A phenylalanine projects from a helix of the target, a trafficking protein particle complex subunit, and lies against the 81-residue helical minibinder examined here. All structures and binding outcomes below are computed, not measured.

Target sequence: MSVACVCYVGRQSEPLCFRVYGDTEELPMQFAAYAALDVIDERLASEQQPGAPGGPSGGDSYLGLAGPSLGTAQDASLFAYAAPTGLKIIVALTLRGALQEQELRAFFKRLHRLYADAVSNPFFLDTVETPRFLSQLDAIVQYYTDRLETP

Starting binder sequence: SEAERKLQSLVEYPEKLGNYELARLIRELRDAVREGDKRRMEEALRKVEREFRRMARKRPSGEWLMHMFEIIEKLVERAMQ

Backbone model:
Amino acid sequence: MSVACVCYVGRQSEPLCFRVYGDTEELPMQFAAYAALDVIDERLASEQQPGAPGGPSGGDSYLGLAGPSLGTAQDASLFAYAAPTGLKIIVALTLRGALQEQELRAFFKRLHRLYADAVSNPFFLDTVETPRFLSQLDAIVQYYTDRLETP
Amino acid sequence: SEAERKLQSLVEYPEKLGNYELARLIRELRDAVREGDKRRMEEALRKVEREFRRMARKRPSGEWLMHMFEIIEKLVERAMQ
Repeated sequence: MSVACVCYVGRQSEPLCFRVYGDTEELPMQFAAYAALDVIDERLASEQQPGAPGGPSGGDSYLGLAGPSLGTAQDASLFAYAAPTGLKIIVALTLRGALQEQELRAFFKRLHRLYADAVSNPFFLDTVETPRFLSQLDAIVQYYTDRLETP
Repeated sequence: SEAERKLQSLVEYPEKLGNYELARLIRELRDAVREGDKRRMEEALRKVEREFRRMARKRPSGEWLMHMFEIIEKLVERAMQ
């Protein structure tokens, strides 16, 4: 299973949703995601400079590789996406083949759509980490997890 | 012993991130869990909590750090039972 973790992070760097998949250990992945926030914040700060590609004026929220691999138990690479609203999405992948980056971009867009739909719901409470949201998230992960790499 | 194994595997991550005091305190907690000494486990857990709170005050992501401590706390509390 290529997808090890999906994490939604708010504008104030608060954890909105954290989900691990397969045999992934949650606590090491939490450390990895936390470390990736520093990388994301540095990259976003530099991309706000005039002329930087992929900044807010560039319209591309995909940031690419954002964190270190954290050893043998969780040999995963972390990729990041930052929406103009300040929402960040971190995905950890355990890749054994070549990354299909266009599929990864589509995956991030779908994950962002799920969040946007959830918070636009007139019955939205203060959290997205609900059974319904998690069920929809899991279905999206199931669809993409075999599409993110070539065999 | 599950708690001990998980704490042992966890230590490398703070070290890779330069959080050497946190790594030292997690080792101390692992040792207390290995010995099964509930008093020592409680003392070590409180030291780890203080270090996470110290780190949380210095960073915008403090809520995240305290969430990570809660996971460690639950792991150790199960080992005390």

That phenylalanine, target Phe31, initially meets binder Leu10, Tyr13, Pro14 and Leu17 of helix 1, Leu22 of helix 2 and Met68 of helix 4. Nearby, binder Trp64 sits in a pocket that includes target Cys7, Val9, Pro15, Tyr34 and Leu37. Every mutation is in the binder, and each mutant is built on and compared with the running best.

If S9T/L65W is made, binding is predicted to be poorer. Binder Ser9 in helix 1 only grazes target Glu25, while Leu65 in helix 4 rests on target Tyr34. The mutant cannot be placed reliably; tryptophan may crowd Tyr34, though either mutation could be responsible.

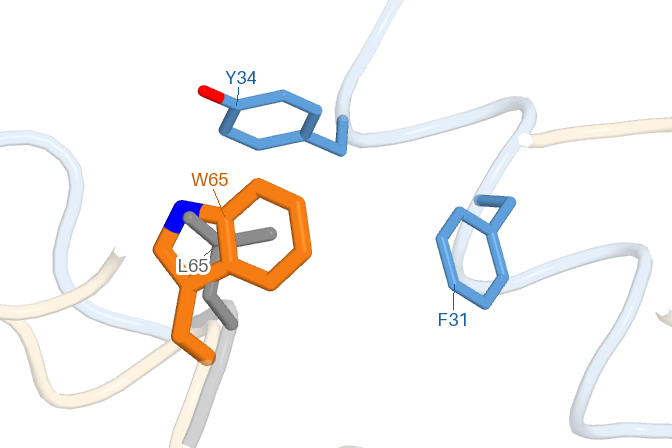
L65W near target Phe31 and Tyr34, with the old side chain gray, the new one orange and target residues blue. Here and below, any dashes link polar atoms that lie close in one sampled model; the description keeps to bonds found in a majority of the models.

L17H/H67Y seems unfavorable to predicted binding. Binder Leu17 lies against target Phe31 and Ala35, whereas His67 in helix 4 merely brushes target Glu26 and Gln30. No dependable pose emerges, but a polar histidine plausibly suits the nonpolar patch less well than leucine.

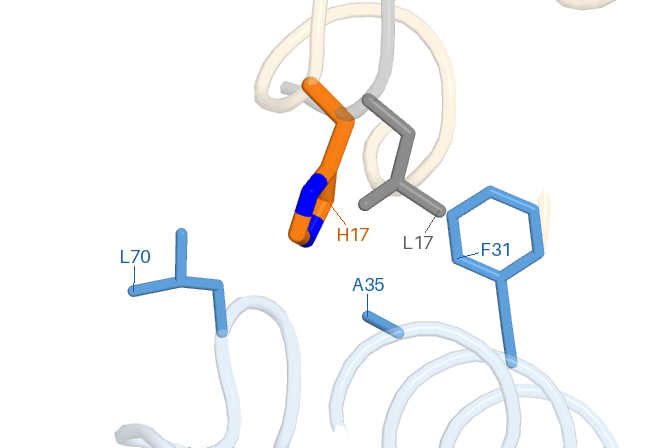
L17H with target Phe31, Ala35 and Leu70.

Computed against the running best, L17I/W64F is positive for binding and is carried forward. Binder Ile17 keeps target Phe31 and trades Ala35 for Tyr34. Binder Phe64 holds most of the pocket but gives up target Phe18, Ala33 and a hydrogen bond to Gln30. Elsewhere, binder Ser9 gains a hydrogen bond to target Glu25. A smaller, wholly nonpolar ring may fit the pocket more easily, although neither mutation is isolated.

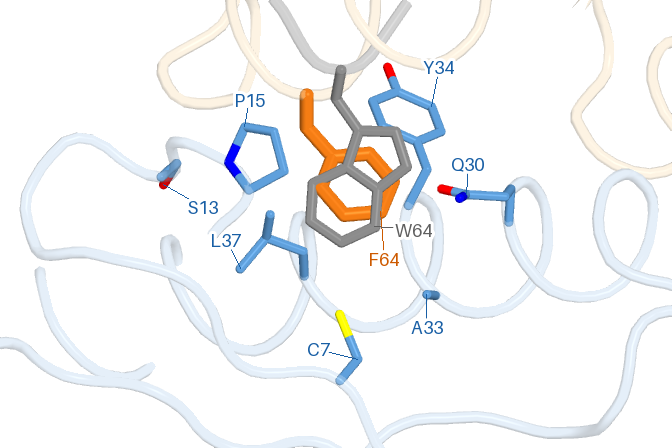
W64F with target Cys7, Pro15, Gln30, Tyr34 and Leu37.

The E63D/M68S mutant shows much poorer predicted binding, with no reliable placement. In helix 4, Glu63 lies near the like-charged target Glu14, and Met68 covers target Gln30 and Phe31. A small, polar serine would probably leave that surface uncovered.

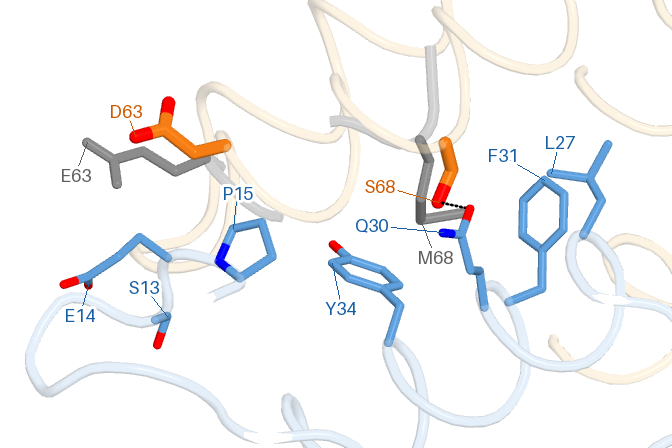
M68S and E63D with target Glu14, Gln30 and Phe31.

If H67F/I71L is made, binding is expected to be much poorer. Along helix 4, His67 contacts target Pro15, and Ile71 contacts target Leu27 and Gln30. Both replacements are hydrophobic, yet the pose becomes uncertain, and the contacts do not explain why.

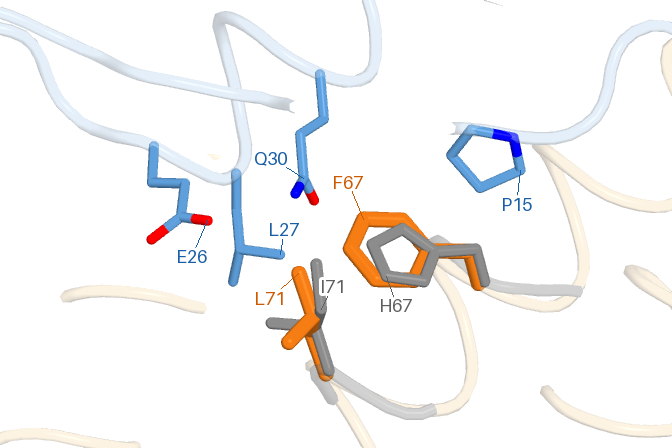
I71L and H67F with target Pro15, Leu27 and Gln30.

K16E, placed alone in the running best, seems strongly unfavorable to modelled binding. Lys16 in helix 1 leans on target Leu70 and hydrogen-bonds to its backbone. The mutant has no trustworthy pose, but glutamate reverses the charge and cannot donate such a bond, suggesting that this site prefers a cation or a donor.

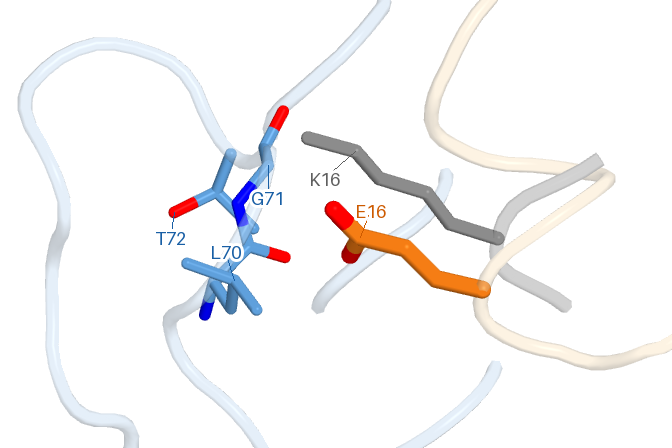
K16E with target Leu70, Gly71 and Thr72.

For L10V/M68N, the computed outcome is strongly negative. Binder Leu10 contacts target Leu27 and Phe31, and binder Met68 meets the same ring. The mutant's placement is unresolved; shortening both side chains and making one polar probably erodes the hydrophobic cover of Phe31.

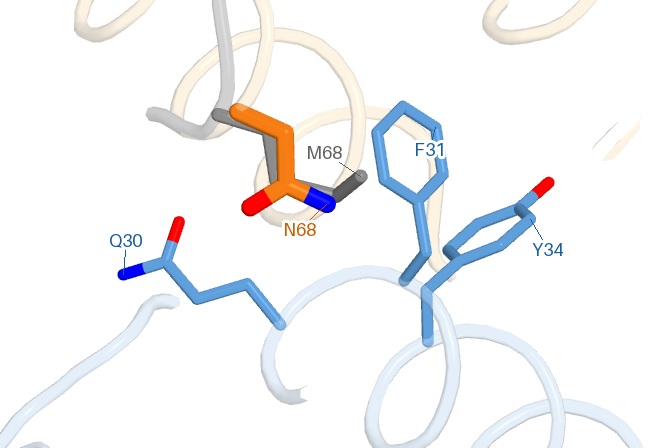
M68N with target Gln30, Phe31 and Tyr34.

The F64Y/I72V mutant shows poorer predicted binding. Binder Tyr64 retains the pocket contacts, adding a hydrogen bond to target Gln30 and a backbone one with Ser13. However, Val72 in helix 4 no longer reaches target Leu27, and binder Ile17 leaves target Phe31 and Tyr34. The new bonds may not repay the lost packing.

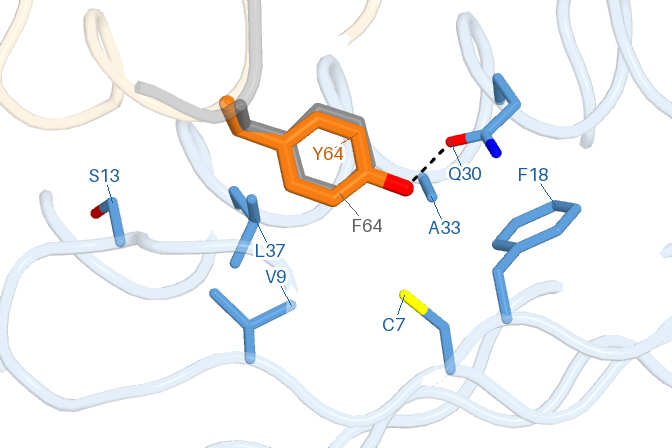
F64Y with target Cys7, Val9, Ser13 and Gln30.

If E63S/F64W is made, binding is predicted to be poorer. Binder Ser63 removes the like-charge pairing with target Glu14, but also most of that contact. Binder Trp64 keeps the pocket and adds target Ala33. The result fits a preference for phenylalanine, though the serine may contribute.

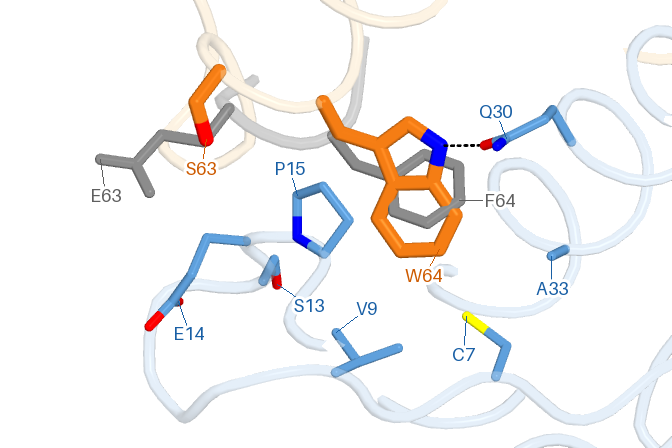
F64W and E63S with target Cys7, Val9, Glu14, Pro15 and Ala33.

N19L seems favorable to predicted binding and joins the running best. Asn19, in the binder loop after helix 1, has no lasting target contact, whereas Leu19 reaches target Phe31. This single mutation probably helps by extending the nonpolar enclosure of the ring.

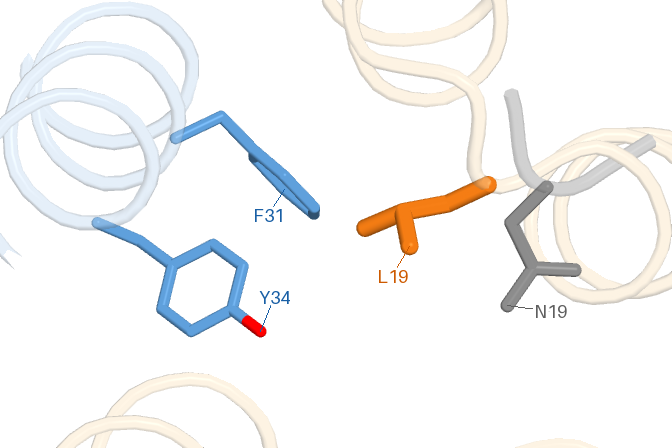
N19L with target Phe31 and Tyr34.

Computed against this running best, E63I/M68R is strongly negative for binding. Binder Ile63 leaves target Glu14 and only skims Gln12 and Ser13. Where binder Met68 touches target Gln30, Phe31 and Tyr34, Arg68 touches Pro15 and Gln30, abandoning both rings. Binder Arg59 also loses its hydrogen bond to target Tyr34. A charged side chain seems ill suited to this aromatic surface.

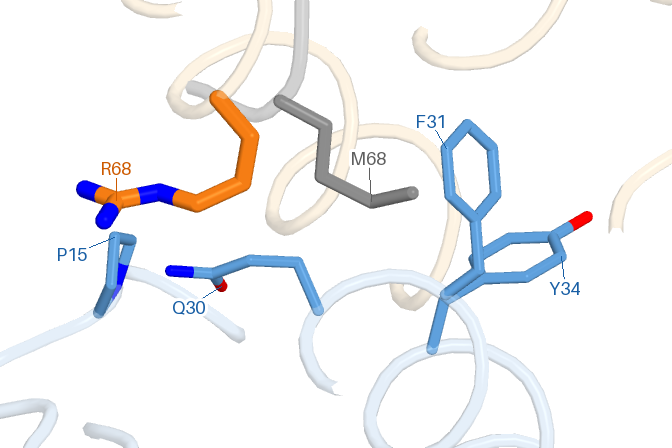
M68R with target Pro15, Gln30, Phe31 and Tyr34.

The S61W/M68L mutant shows much poorer modelled binding and no settled pose. Ser61 in helix 4 fits against target Tyr34 and Leu37, where tryptophan may lack room. Branched leucine may also fail to reproduce methionine's reach; the two effects cannot be separated.

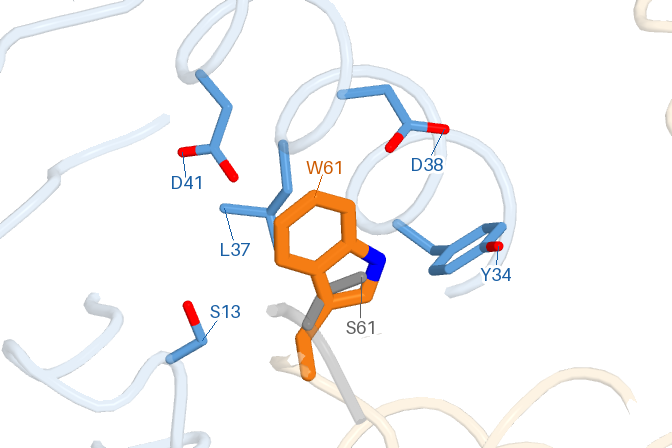
S61W with target Tyr34, Leu37, Asp38 and Asp41.

If I17V/F64Y is made, binding is expected to be poorer. Binder Val17 retains target Ala35 and Leu70 but loses Phe31 and Tyr34. Binder Tyr64 again hydrogen-bonds to target Gln30 and Ser13, and again the added polar contacts apparently fail to offset reduced packing on the two rings.

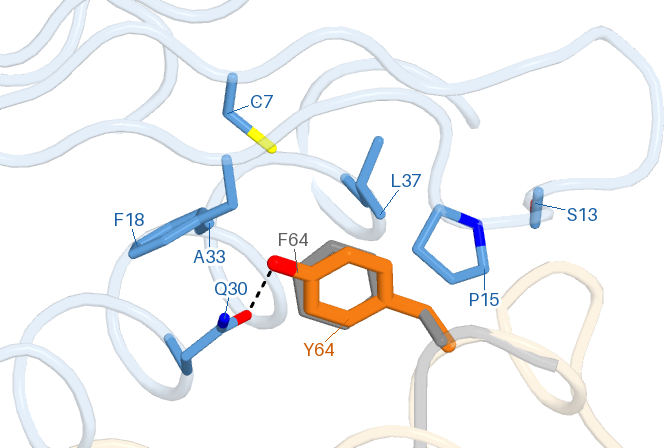
F64Y with target Ser13, Pro15, Gln30 and Leu37.

Y13I/I17V seems strongly unfavorable to predicted binding. Binder Tyr13 spans target Pro28 and the loop residues Thr72 and Ala73; Ile13 keeps Pro28 and gains Phe31 but releases the loop. Binder Val17 retains only a faint contact with target Ala35. Together, the smaller side chains probably loosen the hold of helix 1.

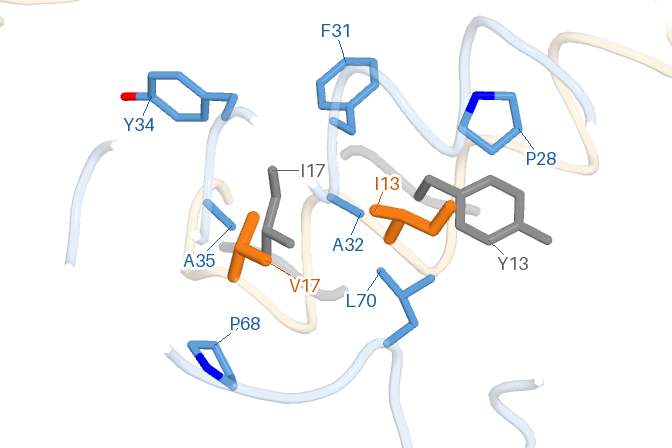
Y13I and I17V with target Pro28, Phe31, Tyr34 and Ala35.

For P14L/M68F, the computed outcome is strongly positive, and both mutations are kept. Binder Leu14 contacts target Phe31 as proline does, while Phe68 keeps target Gln30 and Phe31 and exchanges Tyr34 for Leu27. Binder Arg5 gains a salt bridge with target Glu25. Removing proline may regularize helix 1, and a rigid ring may pack better than methionine, but the credit cannot be divided.

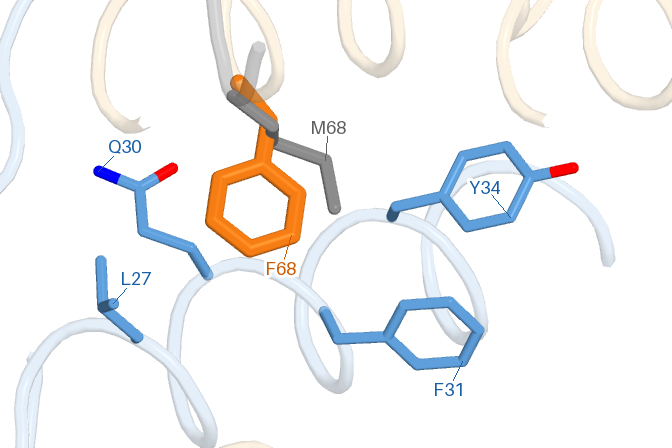
M68F with target Leu27, Gln30, Phe31 and Tyr34.

The E63D/L65R mutant shows essentially unchanged predicted binding and is not kept. Binder Asp63 loses target Ser13 and Glu14, while Arg65 replaces packing on target Tyr34 with a salt bridge to Asp38. The pose shifts, breaking the salt bridges from binder Arg5 and Lys16 to target Glu25 and Asp75, respectively. Gains and losses plausibly cancel.

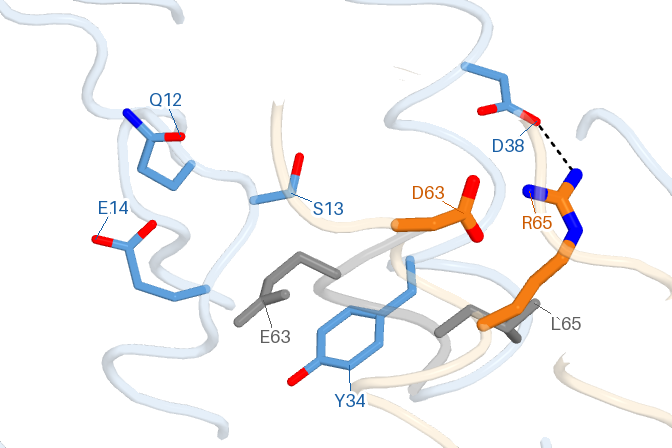
E63D and L65R with target Ser13, Glu14, Tyr34 and Asp38.

If H67I/F68H is made, binding is predicted to be much poorer. Binder Ile67 still meets target Pro15, and His68 keeps the phenylalanine's partners while adding a hydrogen bond to target Gln30. Binder Glu63 and Phe64 lose their contacts with target Ser13. These modest changes hardly explain so large a drop, although burying a polar ring may be costly.

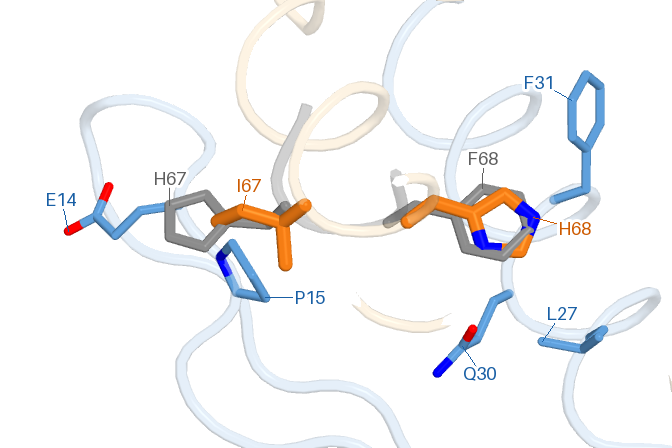
F68H and H67I with target Pro15, Leu27, Gln30 and Phe31.

The best design overall carries P14L/L17I/N19L/W64F/M68F and is predicted to bind far better than the start.

Final binder sequence: SEAERKLQSLVEYLEKIGLYELARLIRELRDAVREGDKRRMEEALRKVEREFRRMARKRPSGEFLMHFFEIIEKLVERAMQ

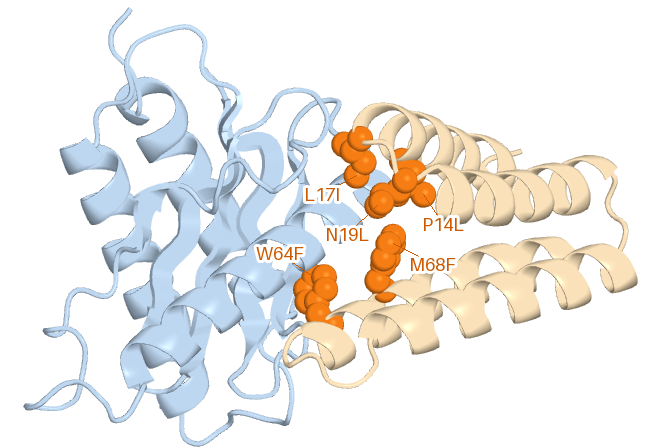
The final complex, with the target pale blue, the binder pale orange and side chains that differ from the start as orange spheres.

The predictions favor a nonpolar enclosure of target Phe31, supplied by binder Tyr13, Leu14, Ile17, Leu19, Met55 and Phe68, together with binder Phe64 in the pocket lined by target Cys7, Val9, Pro15, Tyr34 and Leu37. At the rim, binder Arg5, Lys16 and Arg59 pair with target Glu25, Asp75 and Asp38, respectively, and the small binder Ser61 hydrogen-bonds to target Asp38 and Asp41. Binder positions 63 and 65 tolerate at least the aspartate and arginine pair.

The predictions disfavor an acid at binder position 16, and mutants with polar or charged residues at 68, shorter side chains at 10, 13 or 17, tryptophan at 61, or tyrosine or tryptophan at 64. Only the preferences at 16 and 19 rest on single mutations; the others are inferred from pairs. On this surface, well-fitted hydrophobic packing appears to serve predicted binding better than extra hydrogen bonds to target Gln30.